# Reshaping a minibinder against a LuxR-type domain

How can a binder grip a surface that offers little to hold? This site on an HTH luxR-type domain-containing protein from Burkholderiaceae combines small, mostly nonpolar side chains with a few charged ones, so a partner must fit closely while accommodating the charges.

Target: MADRLTPRERDVLSLIADGLACKAIAARLCISEQTVRKHRRRLLGKTGAPNAAALCTLAIRQADTAPKPFLPSIHLPRRPASPHEN

Starting 91-residue minibinder: SPRARRLIRILMRRTLREARKMHRAGLMSRRQHRQIVRILRDTYRSGRARDLYDYIVLVVDRLLDVLEGPKGRRLLKRVVRMMFEIEDELQ

Predicted starting complex, target first:
């Protein structure tokens, strides 16, 4: 199993998935470039990704865990049972 | 292996088809479409990919160089997500 990511590591990973370089990530999160590189180094270690392209690929793959938009209750379609609901 | 290379070829061909649809829908420029086509084909022809995931990573490495700026990065993400959808179908 992959190591769990801290909230800040998830933030950095999401911005990597969008293709931002460390400087742009630093500006977006209001932290230093050095701090972003530290988070990226920890991400590489935790994910086992050998390089930035692999990390970006993984980040895009995992983006399906993003919060889904809220849906009004008056439109409550029945969800089919899934193998994971048992 | 011959099986892995067949699956990679299918992934490449289906990705090319979807990229063409994206281009026709106005989601990428003609230049971007040509770059994506070239990268997908060249990466396949190189024979360096060992499996489907490896192929996707090798493609991303090259796409990062050519799909720049906010719009380029959004296109990169869209292309890669589509490649993973195709990969899931091939399993």
């Amino acid at each position: 199993m992959a190591d769990r990511l801290t909230p800040r590591e998830r933030d950095v990973l999401s911005l990597i998935a969008d293709g931002l370089a460390c400087k742009a990530i630093a500006a977006r999160l209001c932290i230093s470039e050095q701090t972003v590189r530290k988070h990226r180094r920890r991400l590489l270690g935790k994910t086992g990704a050998p390089n930035a392209a692999a990390l970006c690929t993984l980040a895009i793959r995992q983006a399906d865990t993003a919060p889904k938009p809220f849906l009004p209750s008056i439109h409550l379609p029945r969800r089919p049972a899934s193998p994971h609901e048992n | 292996s011959p099986r892995a290379r067949r699956l990679i070829r299918i992934l490449m061909r289906r990705t090319l088809r979807e990229a063409r649809k994206m281009h026709r829908a106005g989601l990428m420029s003609r230049r971007q479409h040509r770059q994506i086509v070239r990268i997908l084909r060249d990466t396949y022809r190189s024979g360096r990919a060992r499996d489907l995931y490896d192929y996707i990573v090798l493609v991303v490495d090259r796409l990062l160089d050519v799909l720049e700026g906010p719009k380029g990065r959004r296109l990169l993400k869209r292309v890669v997500r589509m490649m993973f959808e195709i990969e899931d179908e091939l399993q």

The binder's helices 3 and 4 face a target helix running through A53, T57 and D64, and a nearby turn around target G19. Every structure and mutational effect below is inferred by computation, not measured. Each variant mutates the binder and is compared with the incumbent, the best design so far.

## Y44F, L64M, F84L

Q: Y44 in helix 2 has no steady target contact, L64 in helix 3 meets target C56, and F84 in helix 4 covers target T57 and R61. What do Y44F, L64M and F84L do?

A: They bring a large predicted loss. The variant cannot be placed reliably, so no single mutation can be blamed.

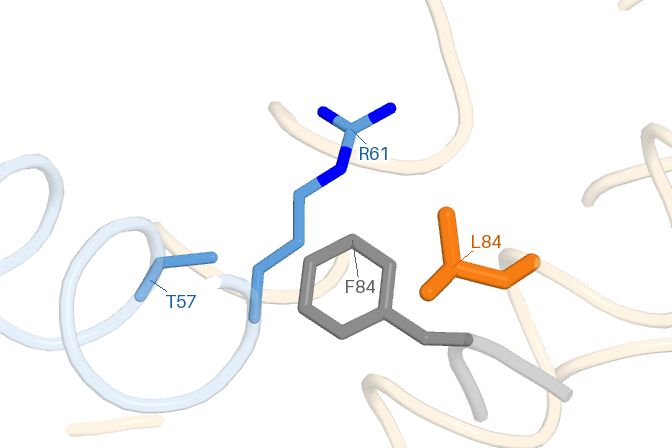
F84L near target T57 and R61, overlaid on the earlier pose, with the old side chain gray, the new orange and the target blue. Throughout, dashed lines are the polar contacts of just the one model drawn; only those that persist from model to model count as bonds in the text.

## T43V, F84L

Q: What if F84L, over target T57 and R61, comes with T43V in helix 2, outside the interface?

A: The pair is computed to be favorable and becomes the incumbent. L84 keeps both contacts, V43 makes none, and binder R73 leaves target D18 as the pose shifts. The smaller leucine may seat better, though valine could act indirectly.

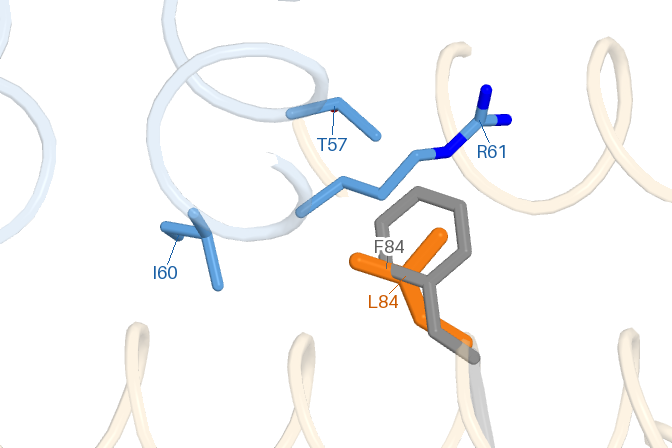
F84L near target T57, I60 and R61, with the old binder overlaid on the new pose.

## V57L, L76G, R81L

Q: V57 in helix 3 nestles against target A53, A54 and T57. In helix 4, L76 grazes target C56 and I60, and R81 forms a salt bridge with target D64. How do V57L, L76G and R81L fare?

A: The predicted loss is large, with no dependable pose. Crowding at 57, a helix-loosening glycine and the missing charge pair could all contribute.

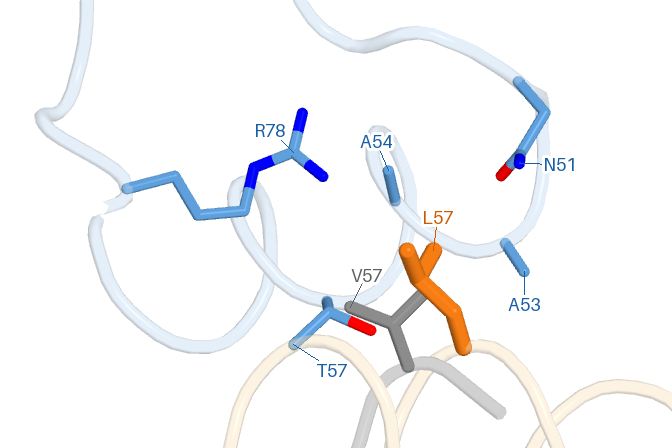
V57L near target A53, A54 and T57, overlaid on the earlier pose.

## D51E, D54Q, I56V

Q: Loop residue D51 touches target P80; in helix 3, D54 has no steady partner and I56 brushes target T57. What follows from D51E, D54Q and I56V?

A: They are computed to be strongly unfavorable, leaving the placement uncertain. Such sparse contacts do not explain why.

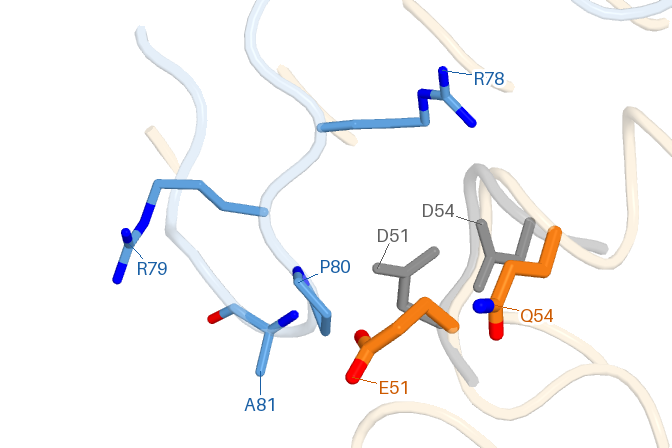
D51E and D54Q near target R78, R79 and P80, overlaid on the earlier pose.

## V57I, R81H

Q: V57 meets target A53, A54 and T57, while R81 pairs with target D64. What about V57I with R81H?

A: A large predicted loss follows. The pose shifts, I57 loses target T57, and H81 hydrogen-bonds to target D64. Isoleucine's extra carbon may hinder a close approach.

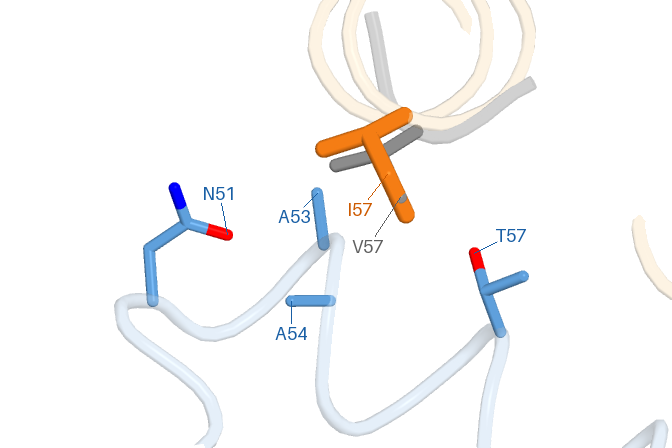
V57I near target A53, A54 and T57.

## L52P, R73S, R81H

Q: L52 in helix 3 lacks a steady contact, R73 in helix 4 rests on target G19, and R81 pairs with target D64. How do L52P, R73S and R81H compare?

A: They give a predicted gain and are carried forward. S73 hydrogen-bonds to the target G19 backbone and touches target L20, H81 hydrogen-bonds to target D64, and P52 makes no steady contact. In the shifted pose, binder K77 leaves target I60 and binder E85 nears the like-charged target D64. Shorter polar side chains may let helix 4 settle closer.

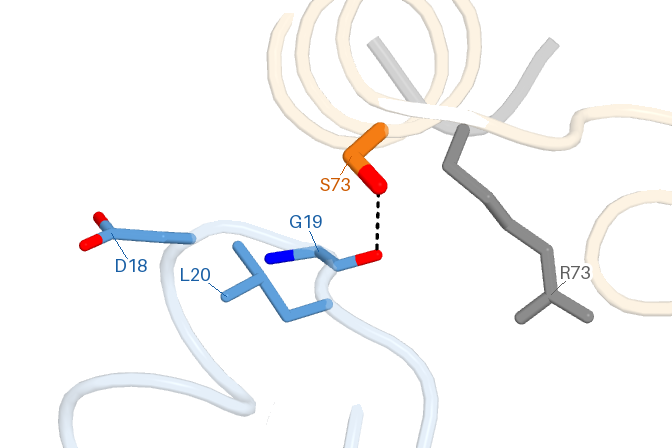
R73S near target D18, G19 and L20.

## V57S, D61F, K77L

Q: V57 and its helix 3 neighbor D61 both touch target A53, and K77 in helix 4 forms a salt bridge with target D18. What do V57S, D61F and K77L bring?

A: The predicted loss is severe, and no trustworthy pose emerges. Reduced nonpolar contact, a bulky ring and the lost charge are all plausible causes.

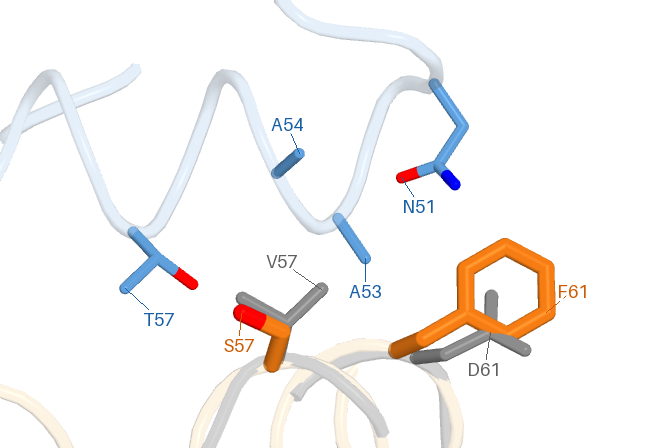
V57S and D61F near target A53, A54 and T57, overlaid on the earlier pose.

## V60A, Q91R

Q: V60 in helix 3 lies against target A53 and C56, and terminal Q91 skims target R78. What happens with V60A and Q91R?

A: The result is computed to be very unfavorable, although binder V80 and L84 gain target T57. A60 only grazes target A53 and T57, and R91 approaches target R61, suggesting underfilling and charge repulsion.

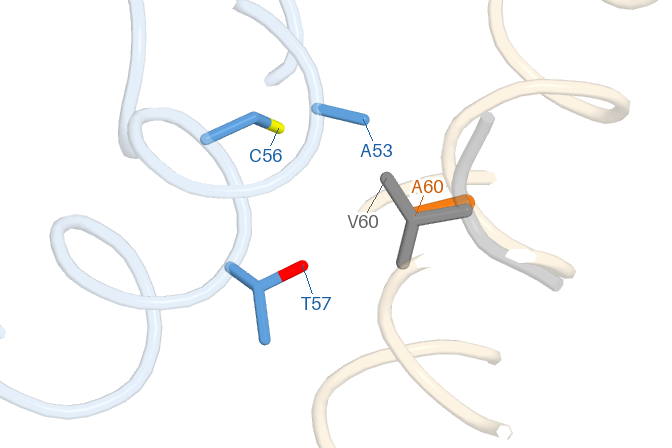
V60A near target A53, C56 and T57.

## V80I, H81K

Q: In helix 4, V80 touches target I60 and H81 hydrogen-bonds to target D64. How about V80I and H81K?

A: This is a predicted loss. I80 keeps its contact and K81 forms a salt bridge with target D64, so the contacts offer no clear explanation.

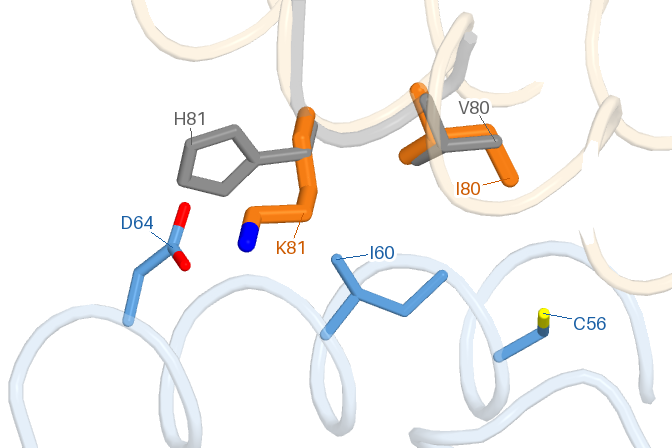
H81K and V80I near target C56, I60 and D64.

## V57I, V60L, E87Q

Q: V57 and V60 flank target A53, while E87 in helix 4 has no steady partner. What do V57I, V60L and E87Q do?

A: They are computed to be highly unfavorable, with no reliable docking. Enlarging both valines probably crowds the target helix.

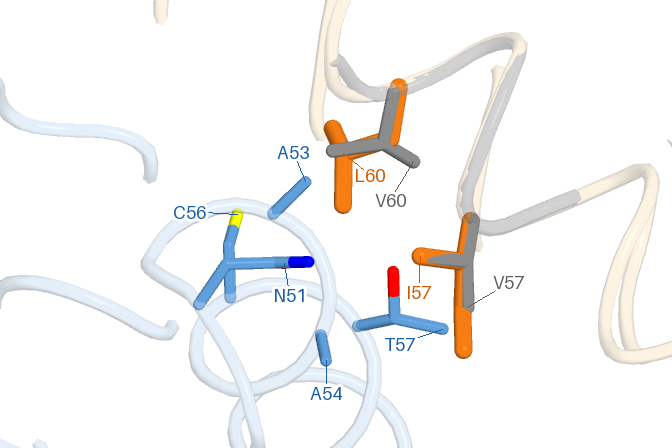
V57I and V60L near target A53, C56 and T57, overlaid on the earlier pose.

## S73R, H81R, L84F

Q: S73 and H81 hydrogen-bond to target G19 and D64 respectively, and L84 touches target R61. What if S73R, H81R and L84F restore the starting residues?

A: The predicted loss is large. F84 gains target T57, but both hydrogen bonds vanish and binder K77 packs against target I60 instead of D18. The smaller residues appear to matter as a group.

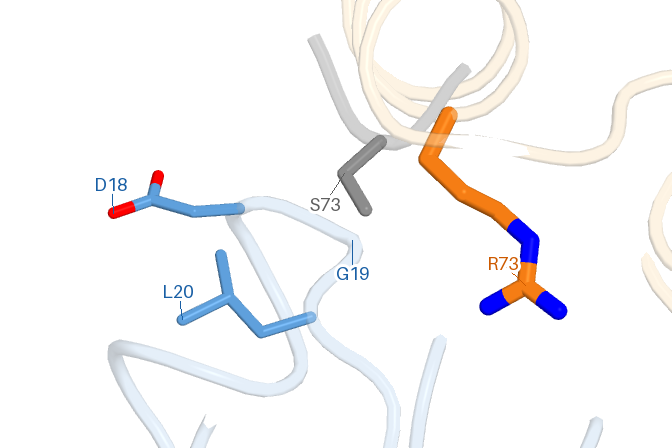
S73R near target D18, G19 and L20.

## D61E, L84M, D88N

Q: D61 meets target A53, L84 meets target R61, and D88 in helix 4 brushes target R78. How do D61E, L84M and D88N fare?

A: A steep predicted loss results. M84 adds target T57, but E61 scarcely reaches target A53, N88 has no steady contact, and binder S73 loses target L20. The longer side chains may drive the accompanying shift in pose.

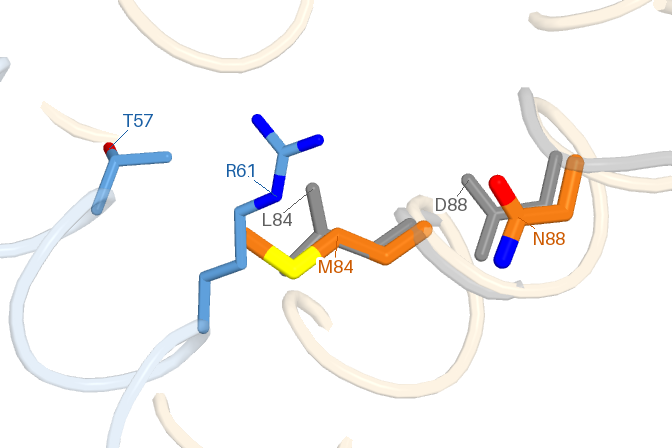
L84M and D88N with target T57 and R61, the old binder overlaid on the new pose.

## V60I, K77R

Q: V60 sits against target A53 and C56, and K77 pairs with target D18. What comes of V60I and K77R?

A: Though conservative, they are computed to be strongly unfavorable, and the pose is unresolved. Either site may have little room for extra bulk.

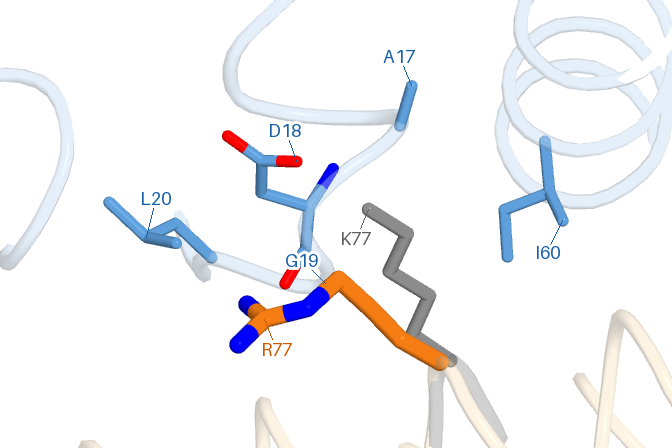
K77R near target A17, D18 and I60, overlaid on the earlier pose.

## S73D, K77R, D88L

Q: S73 bonds to the target G19 backbone, K77 pairs with target D18, and D88 grazes target R78. What about S73D, K77R and D88L?

A: The outcome is a predicted loss. D73 and R77 still touch their partners, but without the hydrogen bond or salt bridge, which probably explains the cost. L88 has no steady contact.

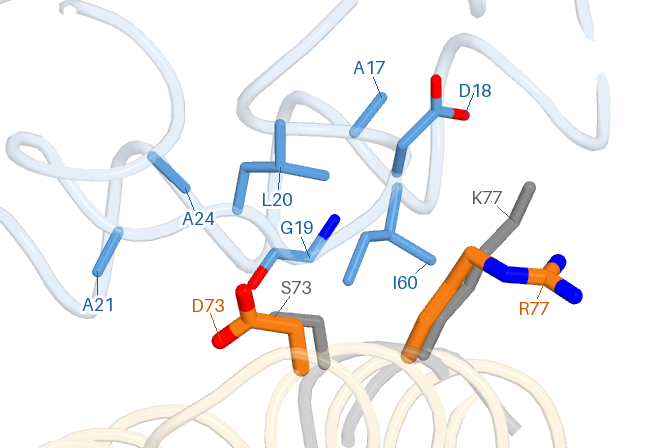
S73D and K77R near target D18, G19 and L20.

## L64A, L84F

Q: L64 now touches target A53, and L84 target R61. What do L64A and L84F yield?

A: They yield a large predicted loss and no credible pose. Alanine may leave a gap while phenylalanine hinders seating.

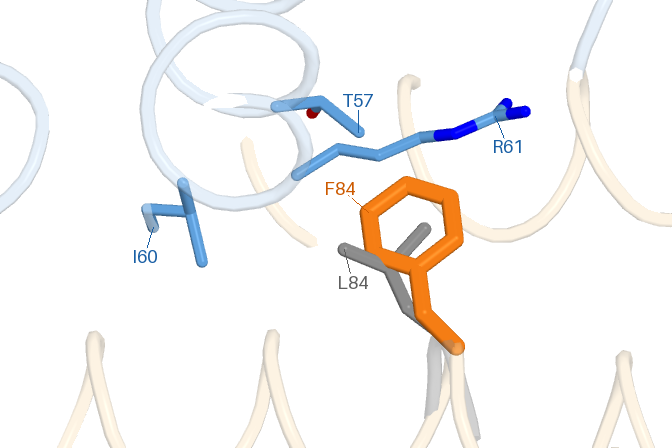
L84F near target T57, I60 and R61, overlaid on the earlier pose.

## L64F, L76M, E87N

Q: L64 meets target A53, L76 meets target G19, and E87 has no steady contact. How do L64F, L76M and E87N compare?

A: They are computed to be unfavorable. F64 adds target C56 and N87 stays unengaged, but M76 loses target G19, perhaps outweighing the ring's added contact.

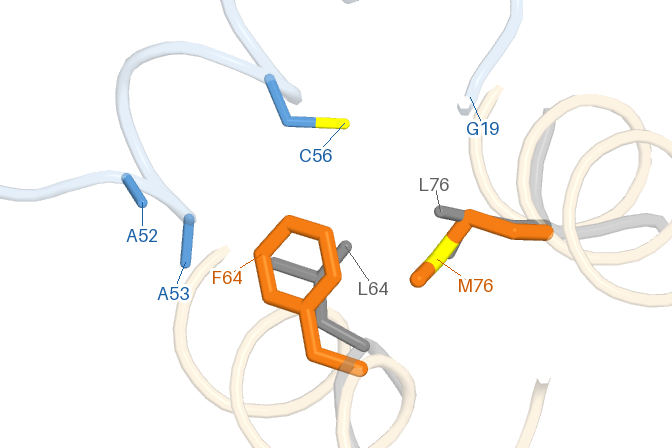
L64F and L76M near target G19, A53 and C56.

## L64A, L84F, D88L

Q: What if L64A and L84F, facing target A53 and R61, are joined by D88L, where aspartate skims target R78?

A: Again the predicted loss is large and the placement doubtful. Leucine at 88 does not rescue the pair.

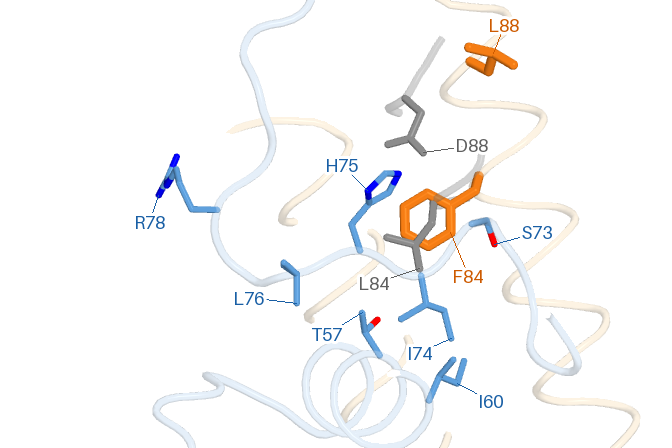
L84F and D88L near target T57, I60 and R78.

## Y53K, K77N

Q: Y53 in helix 3 lies across target T57 and R61, and K77 pairs with target D18. What follows from Y53K and K77N?

A: The pair is computed to be very unfavorable, with no settled pose. Lysine may repel target R61, and asparagine cannot form a salt bridge.

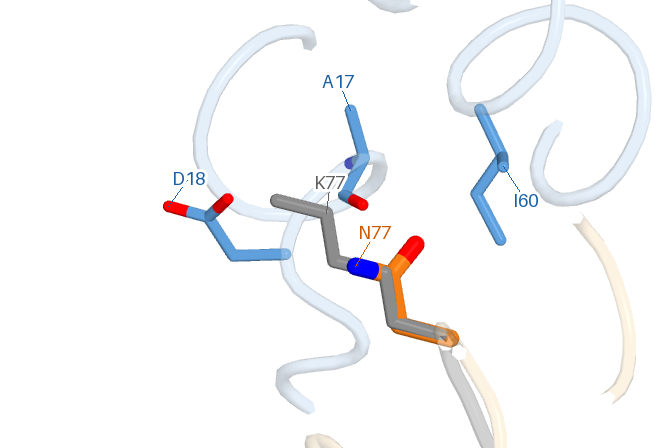
K77N near target A17, D18 and I60, overlaid on the earlier pose.

## L7Q, V60T, L64M

Q: L7 in helix 1 has no steady target contact, V60 meets target A53 and C56, and L64 meets target A53. What do L7Q, V60T and L64M do?

A: They produce a predicted gain and become the incumbent. T60 keeps valine's contacts and hydrogen-bonds to target T57, M64 extends to target A52, and binder V80 gains target T57; Q7 stays clear. Threonine probably helps by adding a hydroxyl within valine's shape, though its effect is not isolated.

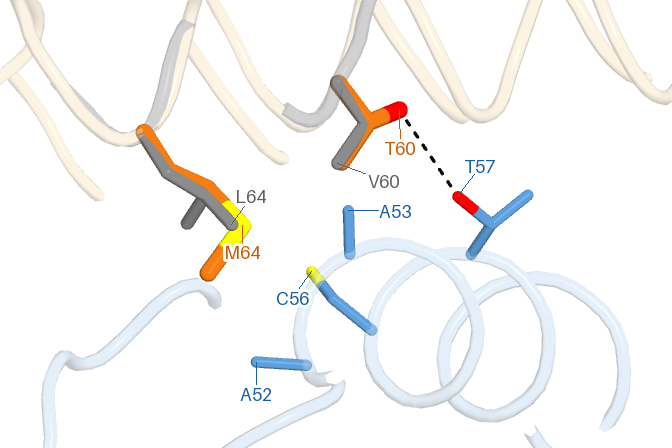
V60T and L64M near target A52, A53, C56 and T57.

## What this target wants

The best design carries L7Q, T43V, L52P, V60T, L64M, R73S, R81H and F84L, and is predicted to be far better than the start, with a confidently modelled interface.

Final sequence: SPRARRQIRILMRRTLREARKMHRAGLMSRRQHRQIVRILRDVYRSGRARDPYDYIVLVTDRLMDVLEGPKGSRLLKRVVHMMLEIEDELQ

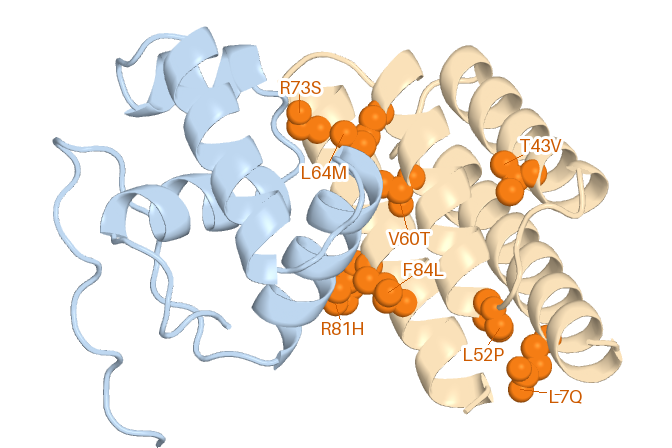
The final complex, with the target pale blue, the binder pale orange and mutated side chains as orange spheres.

On binder helix 3, the predictions favor compact, branched side chains against target A53: valine at 57, and threonine at 60, which also bonds to target T57. Around them, Y53 covers target T57 and R61, D61 touches target A53, and flexible M64 reaches target A52.

On helix 4, they favor serine at 73 and leucine at 76 against target G19, lysine at 77 for target D18, and histidine at 81 for target D64. Nonpolar V80 and L84 cover target T57 and I60.

They disfavor replacing V57 or K77, enlarging position 60, alanine at 60 or 64, and a return to phenylalanine at 84. Since mutations always came in groups, each preference is an inference, but together they point to close fit and well-placed hydrogen bonds over added bulk.